Biochemist: The binder, an antibody Fv, covers a patch of helix, strand and loop on a BrnT family toxin from Acidobacteriota, where hydrophobic side chains lie among acidic ones.

The target is MKFTWDENKARKVKDEHKVEFDKIFDIFEDDFSLDIIDEKHSTPNETRFIIVGLTAEYGLIHLVYTMPSDEEIHFITARKAGKFYVEQYEENIRRT

The starting binder is VH: EVQLVESGGGLVQPGGSLRLSCAASGFSFSWYPIHWVRQAPGKGLEWVAGIKPRRGTTYYADSVKGRFTISADTSKNTAYLQMNSLRAEDTAVYYCARLRFGPYRPFDYWGQGTLVTVSS VL: DIQMTQSPSSLSASVGDRVTITCRASQFVRSYLLAWYQQKPGKAPKLLIYGASNLQSGVPSRFSGSGSGTDFTLTISSLQPEDFATYYCQQSQSYPFTFGQGTKVEIK

This is the structural model for those sequences.
């Protein structure tokens, strides 16, 4: 699996959200993650996905990504999860 | 290219055991859940078990729980289905399938299947 | 458990016909967790539609999917000879994952 991103966006996300893309790869190891389609920002040619999951460095992260191929995950933006997603994540743990 | 190849099927008596293998290639095995789906002769598809290879989390249908064990060896890119206490109703073609990464979770690639026959 | 019920169980149609297969879930299923498969005799199932309406790569555009909630539809707009198969819907919302009982499509 290859991880890619736009370096300009990575700098903006680091500056504005205080999240470094290369420190959140473990988000995909969270069995209790929320996996959602980003319907607002998806196009017919590019589906955007949201994962809300725990990271060692930052706790609960909201990551927007695409998959250009089966072997590439392209990061769009990330931030610490807001209240709505924290509540949804905690509900997901209780149901499992 | 993504490939899944099942093996280990055969004829076994009721109460017997078999171990099926699902050899995977052409993708990052540890990132994709692997599932077993079976089809009895002339019947529909029935989900049996699934595993997330990285963490080893497993899931089972009630009809096989306690008798079947799914496992994975990420160093060999292979998933296994250990089938114990086999019954006549376990007779089926057993497919392994890859669950697509991300939120859609379809079975996007399937093996060609291996036949298990449980008969006296 | 979510039960998936297909209708009809079998059908006969002519080449060129529009074919519609329905799938009803016993509970609400999020559309993005609904898939359709084609299976030809002696072969493994093949993914046709994911997320209720998204066409899998390499699948002919005569196949389409629609629906939400508990009611989902697979449509073949102009049936071809190679479309002889059994079709299954499937949900991946909750364990156990479940398939419809299948719809066998035969040419008259």
């Amino acid at each position: 699996m290859k991880f890619t991103w736009d370096e300009n966006k990575a700098r903006k996300v680091k500056d504005e959200h205080k999240v470094e893309f290369d420190k959140i790869f473990d988000i995909f190891e969270d069995d209790f993650s929320l996996d959602i389609i980003d319907e607002k920002h998806s196009t017919p040619n590019e589906t955007r996905f949201i994962i809300v999951g725990l990271t060692a460095e930052y706790g609960l992260i909201h990551l927007v990504y695409t998959m250009p191929s089966d072997e590439e995950i392209h990061f769009i933006t990330a931030r610490k999860a807001g209240k709505f997603y924290v509540e949804q994540y905690e509900e997901n743990i209780r149901r499992t | 290219e993504v490939q899944l190849v099942e093996s280990g099927g055969g004829l076994v008596q009721p109460g017997g055991s078999l171990r099926l293998s699902c050899a995977a290639s052409g993708f990052s095995f540890s990132w994709y859940p692997i599932h077993w789906v079976r089809q009895a002769p002339g019947k529909g598809l029935e989900w049996v078990a699934g595993i997330k290879p990285r963490r080893g989390t497993t899931y089972y249908a009630d009809s096989v729980k306690g008798r079947f064990t799914i496992s994975a060896d990420t160093s060999k890119n292979t998933a296994y289905l250990q089938m114990n206490s086999l019954r006549a109703e376990d007779t089926a073609v057993y497919y392994c399938a890859r669950l697509r990464f991300g939120p859609y979770r379809p079975f996007d690639y399937w093996g060609q299947g291996t036949l298990v026959t449980v008969s006296s | 458990d979510i039960q998936m019920t297909q209708s009809p169980s079998s059908l006969s149609a002519s080449v060129g016909d529009r074919v519609t297969i329905t799938c009803r879930a016993s509970q609400f299923v999020r559309s993005y967790l609904l898939a359709w498969y084609q299976q030809k005799p002696g072969k493994a199932p093949k993914l046709l539609i994911y997320g209720a309406s998204n066409l899998q790569s390499g699948v002919p555009s005569r196949f389409s999917g629609s629906g939400s909630g508990t009611d989902f539809t697979l449509t073949i707009s102009s049936l071809q000879p190679e479309d002889f198969a059994t079709y299954y819907c499937q949900q991946s919302q909750s364990y156990p994952f479940t398939f419809g009982q299948g719809t066998k499509v035969e040419i008259k």

Structural biologist: All structures and binding changes here come from prediction, not the lab. Numbering is sequential along each chain. HC and LC mark the binder's heavy and light chains, and unmarked residues are the target's. Each variant builds on the reference, the best design so far.

Biochemist: In CDR-H3, HC Gly102 grazes Tyr65, and HC Tyr104 rests on Ile37 and Phe49. Are HC glycine 102 to tryptophan and HC tyrosine 104 to threonine bad news for binding?

Structural biologist: Yes, very bad news in the prediction. No reliable pose emerges. Tryptophan may not fit where glycine does, and threonine offers less hydrophobic surface than tyrosine.

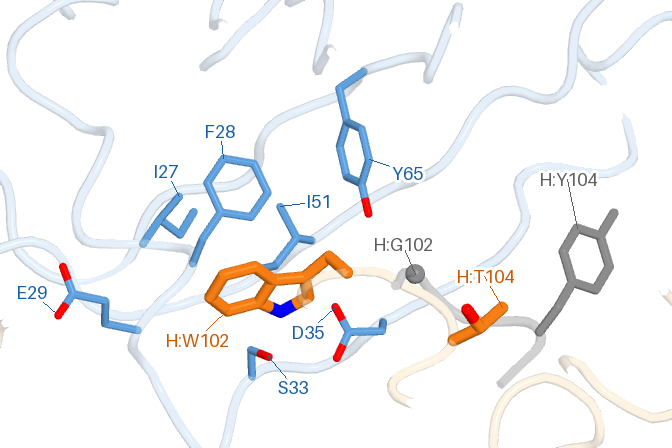
HC glycine 102 to tryptophan and tyrosine 104 to threonine near Phe28, Asp35 and Tyr65, with old side chains gray, new ones orange and target residues blue. Throughout, dashed lines are the polar contacts of just the one model drawn; a bond that most other predictions lack is treated as absent in the text.

Biochemist: HC Ser28 hydrogen-bonds to Glu71 and the Met1 backbone, while HC Lys52 forms a salt bridge with Asp31. After HC serine 28 to histidine and HC lysine 52 to phenylalanine, how does binding compare?

Structural biologist: It's predicted to be far worse, with no trustworthy placement. Phenylalanine cannot pair with a carboxylate, and histidine may not reproduce serine's hydrogen bonds.

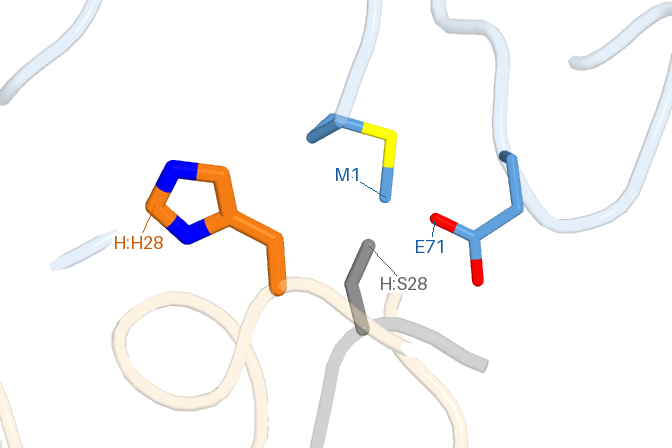
HC serine 28 to histidine, beside Met1 and Glu71.

Biochemist: HC Arg54 bonds to the Phe28 backbone and leans on Glu29, and LC Tyr32 lies against Ile37. Would HC arginine 54 to isoleucine with LC tyrosine 32 to lysine hold more firmly?

Structural biologist: No, less firmly in the model. HC Ile54 meets Phe25, Asp26 and Glu29, and LC Lys32 pairs with Asp35. But the pose shifts and HC Ser28 loses two hydrogen bonds, perhaps outweighing those gains.

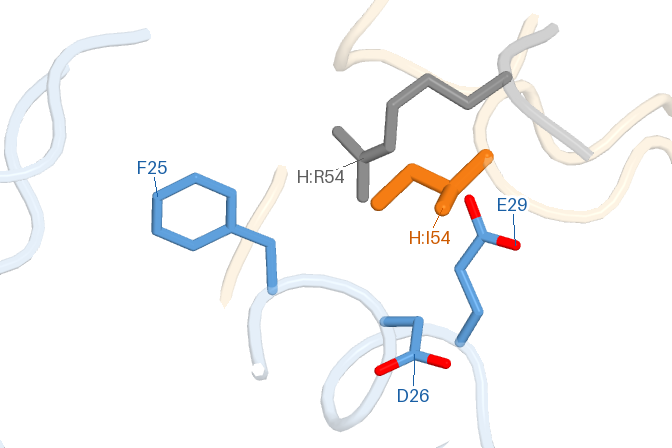
HC arginine 54 to isoleucine near Phe25, Asp26 and Glu29, with the old binder laid onto the new pose.

Biochemist: HC Tyr32, in CDR-H1, bonds to the Asp70 backbone, and LC Leu33 has no stable contact. What happens with HC tyrosine 32 to arginine and LC leucine 33 to threonine?

Structural biologist: Predicted binding improves, making this the reference. HC Arg32 keeps the backbone bond and adds salt bridges to Asp70 and Glu71. Complementing that acidic loop is the likely gain, though LC Thr33 could help indirectly.

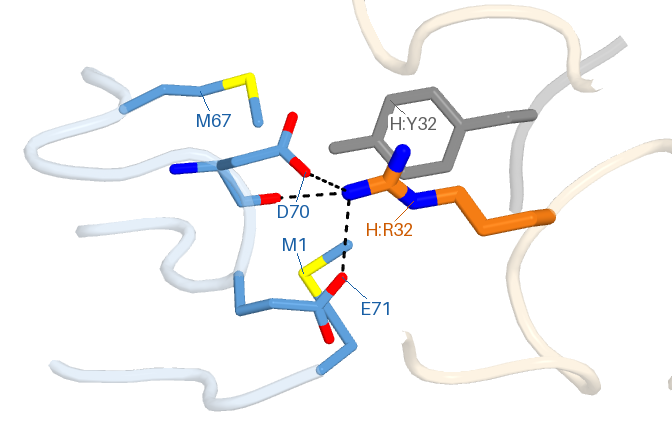
HC tyrosine 32 to arginine, near Asp70 and Glu71.

Biochemist: HC Phe27 brushes Glu71, and HC Tyr104 covers Ile37. Assume HC phenylalanine 27 to isoleucine and HC tyrosine 104 to threonine. Is binding predicted to drop?

Structural biologist: Yes, sharply. HC Thr104 hardly reaches Ile37, HC Ile27 makes no lasting contact, and HC Ser28 lets go of Met1. Both lost packing and a disturbed CDR-H1 may contribute.

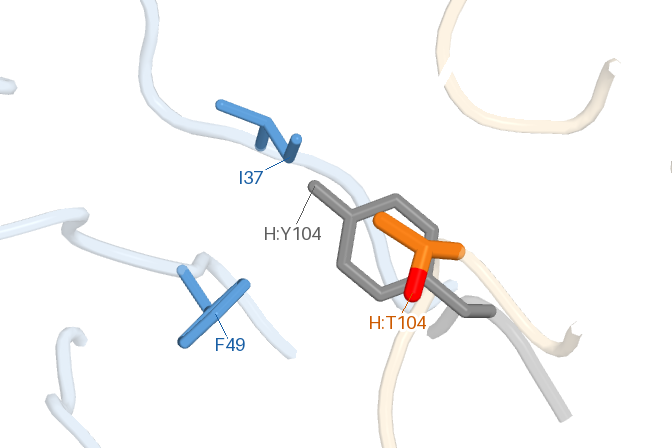
HC tyrosine 104 to threonine, beside Ile37 and Phe49.

Biochemist: HC Arg54 now salt-bridges Glu29, while HC Arg100 has no regular partner. How do HC arginine 54 to lysine and HC arginine 100 to alanine affect the favourability of binding?

Structural biologist: It's predicted to go up, and both mutations join the reference. HC Lys54 still touches Glu29 without the bridge, HC Ala100 touches nothing consistently, and HC Thr57 gains a hydrogen bond to Asp31. These contacts don't clearly explain the gain.

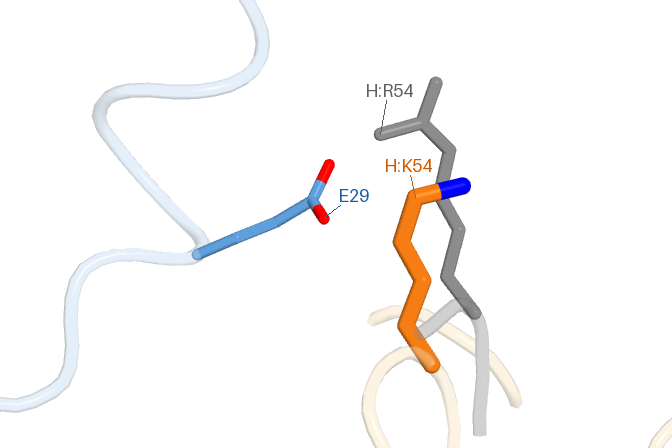
HC arginine 54 to lysine, beside Glu29.

Biochemist: Neither HC Pro33 nor LC Arg30 stays in contact with the target. Are HC proline 33 to alanine and LC arginine 30 to lysine bad news?

Structural biologist: No, the prediction is good news, and both are carried forward. Neither replacement engages the target, so the effect may be indirect, perhaps through loop shape.

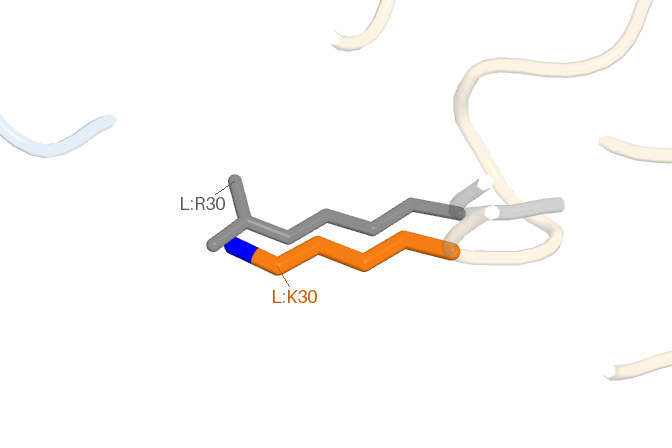
LC arginine 30 to lysine, with no target residue close enough to draw.

Biochemist: HC Arg98 pairs with Asp70, and HC Pro103 nestles against Asp35, Ile36, Ile37 and Phe49. Following HC arginine 98 to threonine and HC proline 103 to arginine, how does binding compare?

Structural biologist: It's modelled as far worse than the reference, and the pose is uncertain. Threonine gives up a salt bridge, while arginine puts a long, charged chain where a compact ring fits. Either could be responsible.

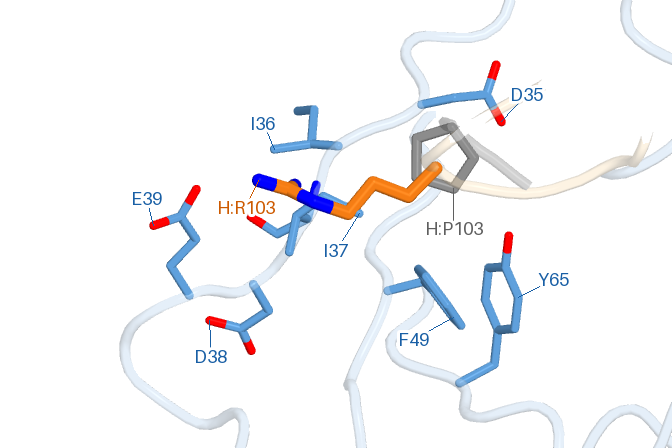
HC proline 103 to arginine near Asp35, Ile37 and Phe49, with the variant laid onto the earlier pose.

Biochemist: In CDR-H2, HC Arg55 lies along Glu29 and bonds to its backbone, and HC Tyr59 skims Asp31. Would HC arginine 55 to glutamate with HC tyrosine 59 to glutamine grip more firmly?

Structural biologist: No, the predicted grip is looser. HC Glu55 still touches Glu29 but sits near Asp31, where repulsion is likely. HC Gln59 loses contact, and a new bridge from HC Lys54 to Glu29 apparently doesn't compensate.

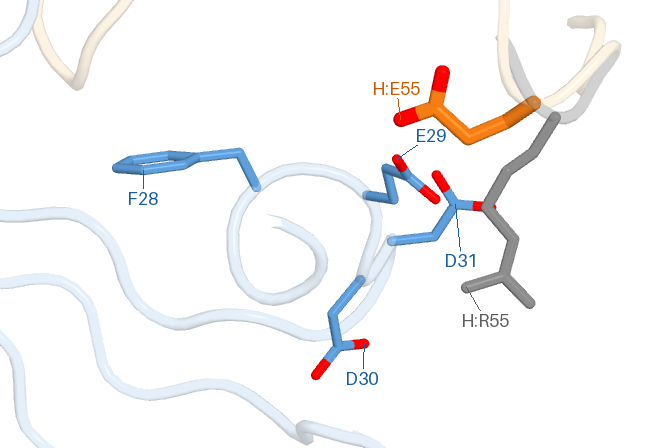
HC arginine 55 to glutamate, near Glu29 and Asp31.

Biochemist: HC Pro53 has no settled contact, and HC Arg55 still holds Glu29. What happens with HC proline 53 to threonine and HC arginine 55 to tyrosine?

Structural biologist: Binding improves in the model, giving a new reference. HC Tyr55 lies against Glu29, HC Lys52 now bonds to that residue's backbone, and HC Tyr59 bonds to Asp31 in place of HC Thr57. HC Thr53 makes no stable contact, but replacing proline may let the loop settle differently.

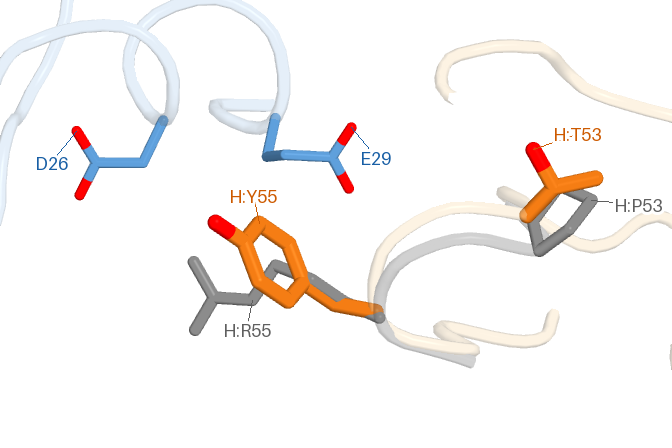
HC arginine 55 to tyrosine and proline 53 to threonine near Asp26 and Glu29, with the old binder laid onto the new pose.

Biochemist: HC Ser30 just reaches Met1, and HC Tyr104 spans Ile37 and Phe49. Assume HC serine 30 to tyrosine and HC tyrosine 104 to isoleucine. Does predicted binding drop?

Structural biologist: Yes, steeply. HC Tyr30 finds no partner, HC Ile104 keeps only Phe49, and a salt bridge between HC Arg105 and Asp35 disappears. Hydrophobicity alone may not replace tyrosine's reach.

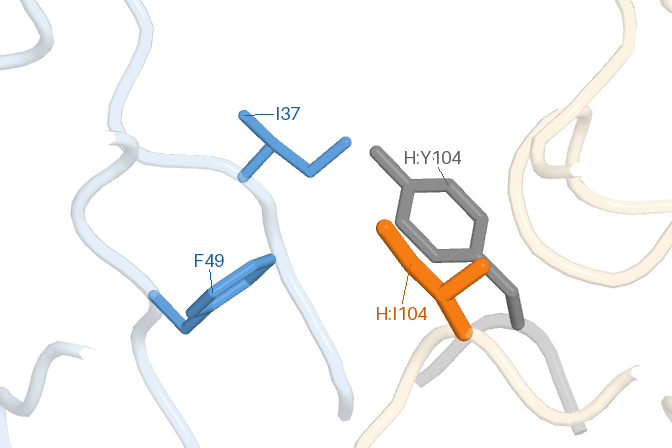
HC tyrosine 104 to isoleucine, beside Ile37 and Phe49.

Biochemist: HC Ser28 bonds to Met1 and Glu71, and HC Tyr104 retains both partners. How do HC serine 28 to arginine and HC tyrosine 104 to phenylalanine affect the favourability of binding?

Structural biologist: It's predicted to go far down. HC Phe104 preserves the packing, but HC Arg28 loses the hydrogen bonds and merely grazes Glu71, which casts suspicion on that mutation. The HC Arg105 bridge also goes, so tyrosine's hydroxyl may matter indirectly.

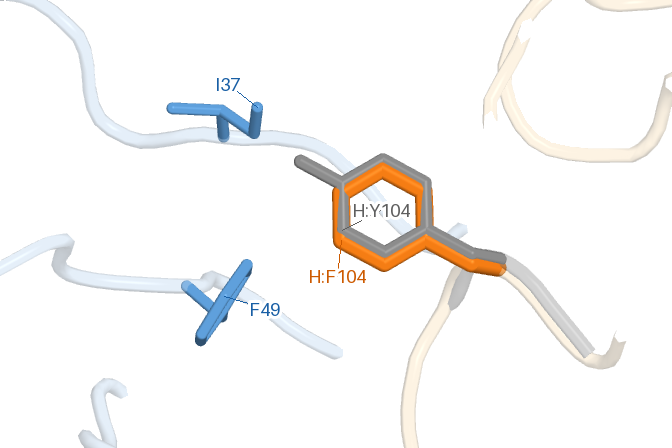
HC tyrosine 104 to phenylalanine, beside Ile37 and Phe49.

Biochemist: HC Arg32 bridges Asp70 and Glu71, and HC Pro103 sits on Asp35 and Phe49. Are HC arginine 32 to glutamate and HC proline 103 to methionine bad news?

Structural biologist: Yes, the predicted loss is large, with no dependable pose. Glutamate would face two like charges, and methionine lacks proline's backbone rigidity.

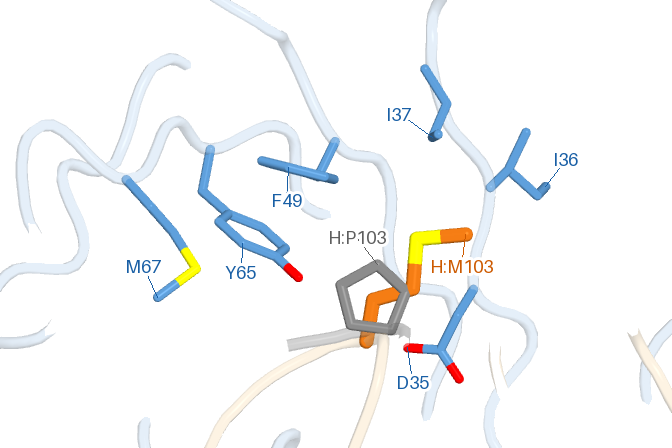
HC proline 103 to methionine, near Asp35, Ile37 and Phe49.

Biochemist: HC Phe27 lightly touches Asp70 and Glu71, beside HC Ser28 and its bonds to Met1 and Glu71. After HC phenylalanine 27 to tyrosine and HC serine 28 to glycine, how does binding compare?

Structural biologist: It's predicted to be worse than the reference. HC Tyr27 only brushes Glu71, and HC Gly28 stays near both partners without bonding. Serine's hydroxyl probably matters as well as its small size.

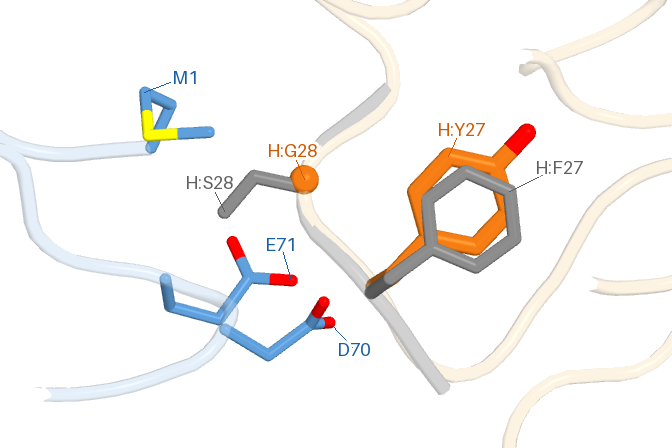
HC serine 28 to glycine and phenylalanine 27 to tyrosine, near Met1, Asp70 and Glu71.

Biochemist: HC Arg32 grips Asp70 and Glu71, and HC Tyr55 rests on Glu29. Would HC arginine 32 to serine with HC tyrosine 55 to arginine hold more firmly?

Structural biologist: No, much less firmly in the model. HC Ser32 loses contact altogether. HC Arg55 keeps Glu29 and bridges Asp26, though HC Lys52 loses its bond to Glu29's backbone. Since earlier references tolerate HC Arg55, losing HC Arg32 is the likelier cause.

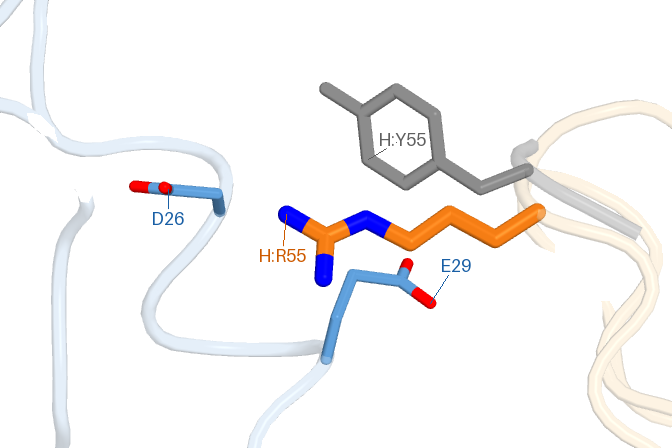
HC tyrosine 55 to arginine, near Asp26 and Glu29.

Biochemist: Which design comes out best?

Structural biologist: The reference that introduces HC Thr53 and HC Tyr55. It also carries HC Arg32, HC Ala33, HC Lys54, HC Ala100, LC Lys30 and LC Thr33. Its interface is confidently modelled, and its predicted binding is far better than the starting design's.

Its sequence is VH: EVQLVESGGGLVQPGGSLRLSCAASGFSFSWRAIHWVRQAPGKGLEWVAGIKTKYGTTYYADSVKGRFTISADTSKNTAYLQMNSLRAEDTAVYYCARLAFGPYRPFDYWGQGTLVTVSS VL: DIQMTQSPSSLSASVGDRVTITCRASQFVKSYTLAWYQQKPGKAPKLLIYGASNLQSGVPSRFSGSGSGTDFTLTISSLQPEDFATYYCQQSQSYPFTFGQGTKVEIK

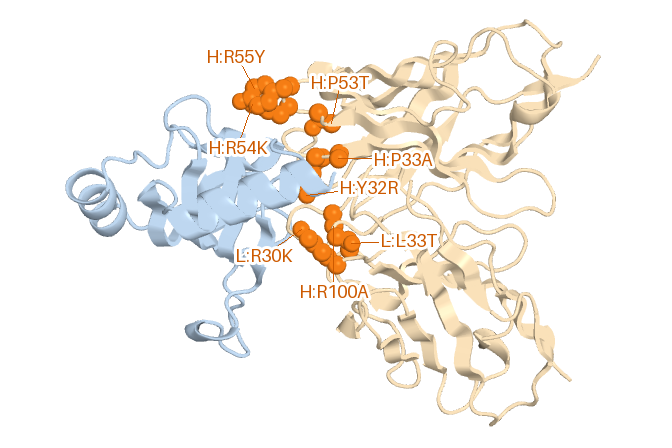
The final complex, with the target pale blue, the binder pale orange and side chains that differ from the start as orange spheres.

Biochemist: So what does this target want?

Structural biologist: The predictions favor positive charges at its acidic residues: HC Arg32 and HC Arg98 at the Asp70 loop, HC Lys52 at Asp31 and HC Arg105 at Asp35. They also favor a small hydrogen-bonding side chain, HC Ser28, between Met1 and Glu71.

For packing, the best model puts HC Trp31 and HC Phe101 on the hydrophobic surface around Met1, though no variant tests them. Compact HC Pro103 and aromatic HC Tyr104 and LC Tyr32 cover the strands bearing Asp35, Ile37 and Phe49, while HC Tyr55 and HC Tyr59 meet Glu29 and Asp31.

The predictions argue against acids at HC positions 32 and 55, bulk at HC 28, 102 and 103, and replacing HC Tyr104. An extra salt bridge doesn't guarantee a gain, and because every variant pairs two mutations, each single-residue preference remains an inference.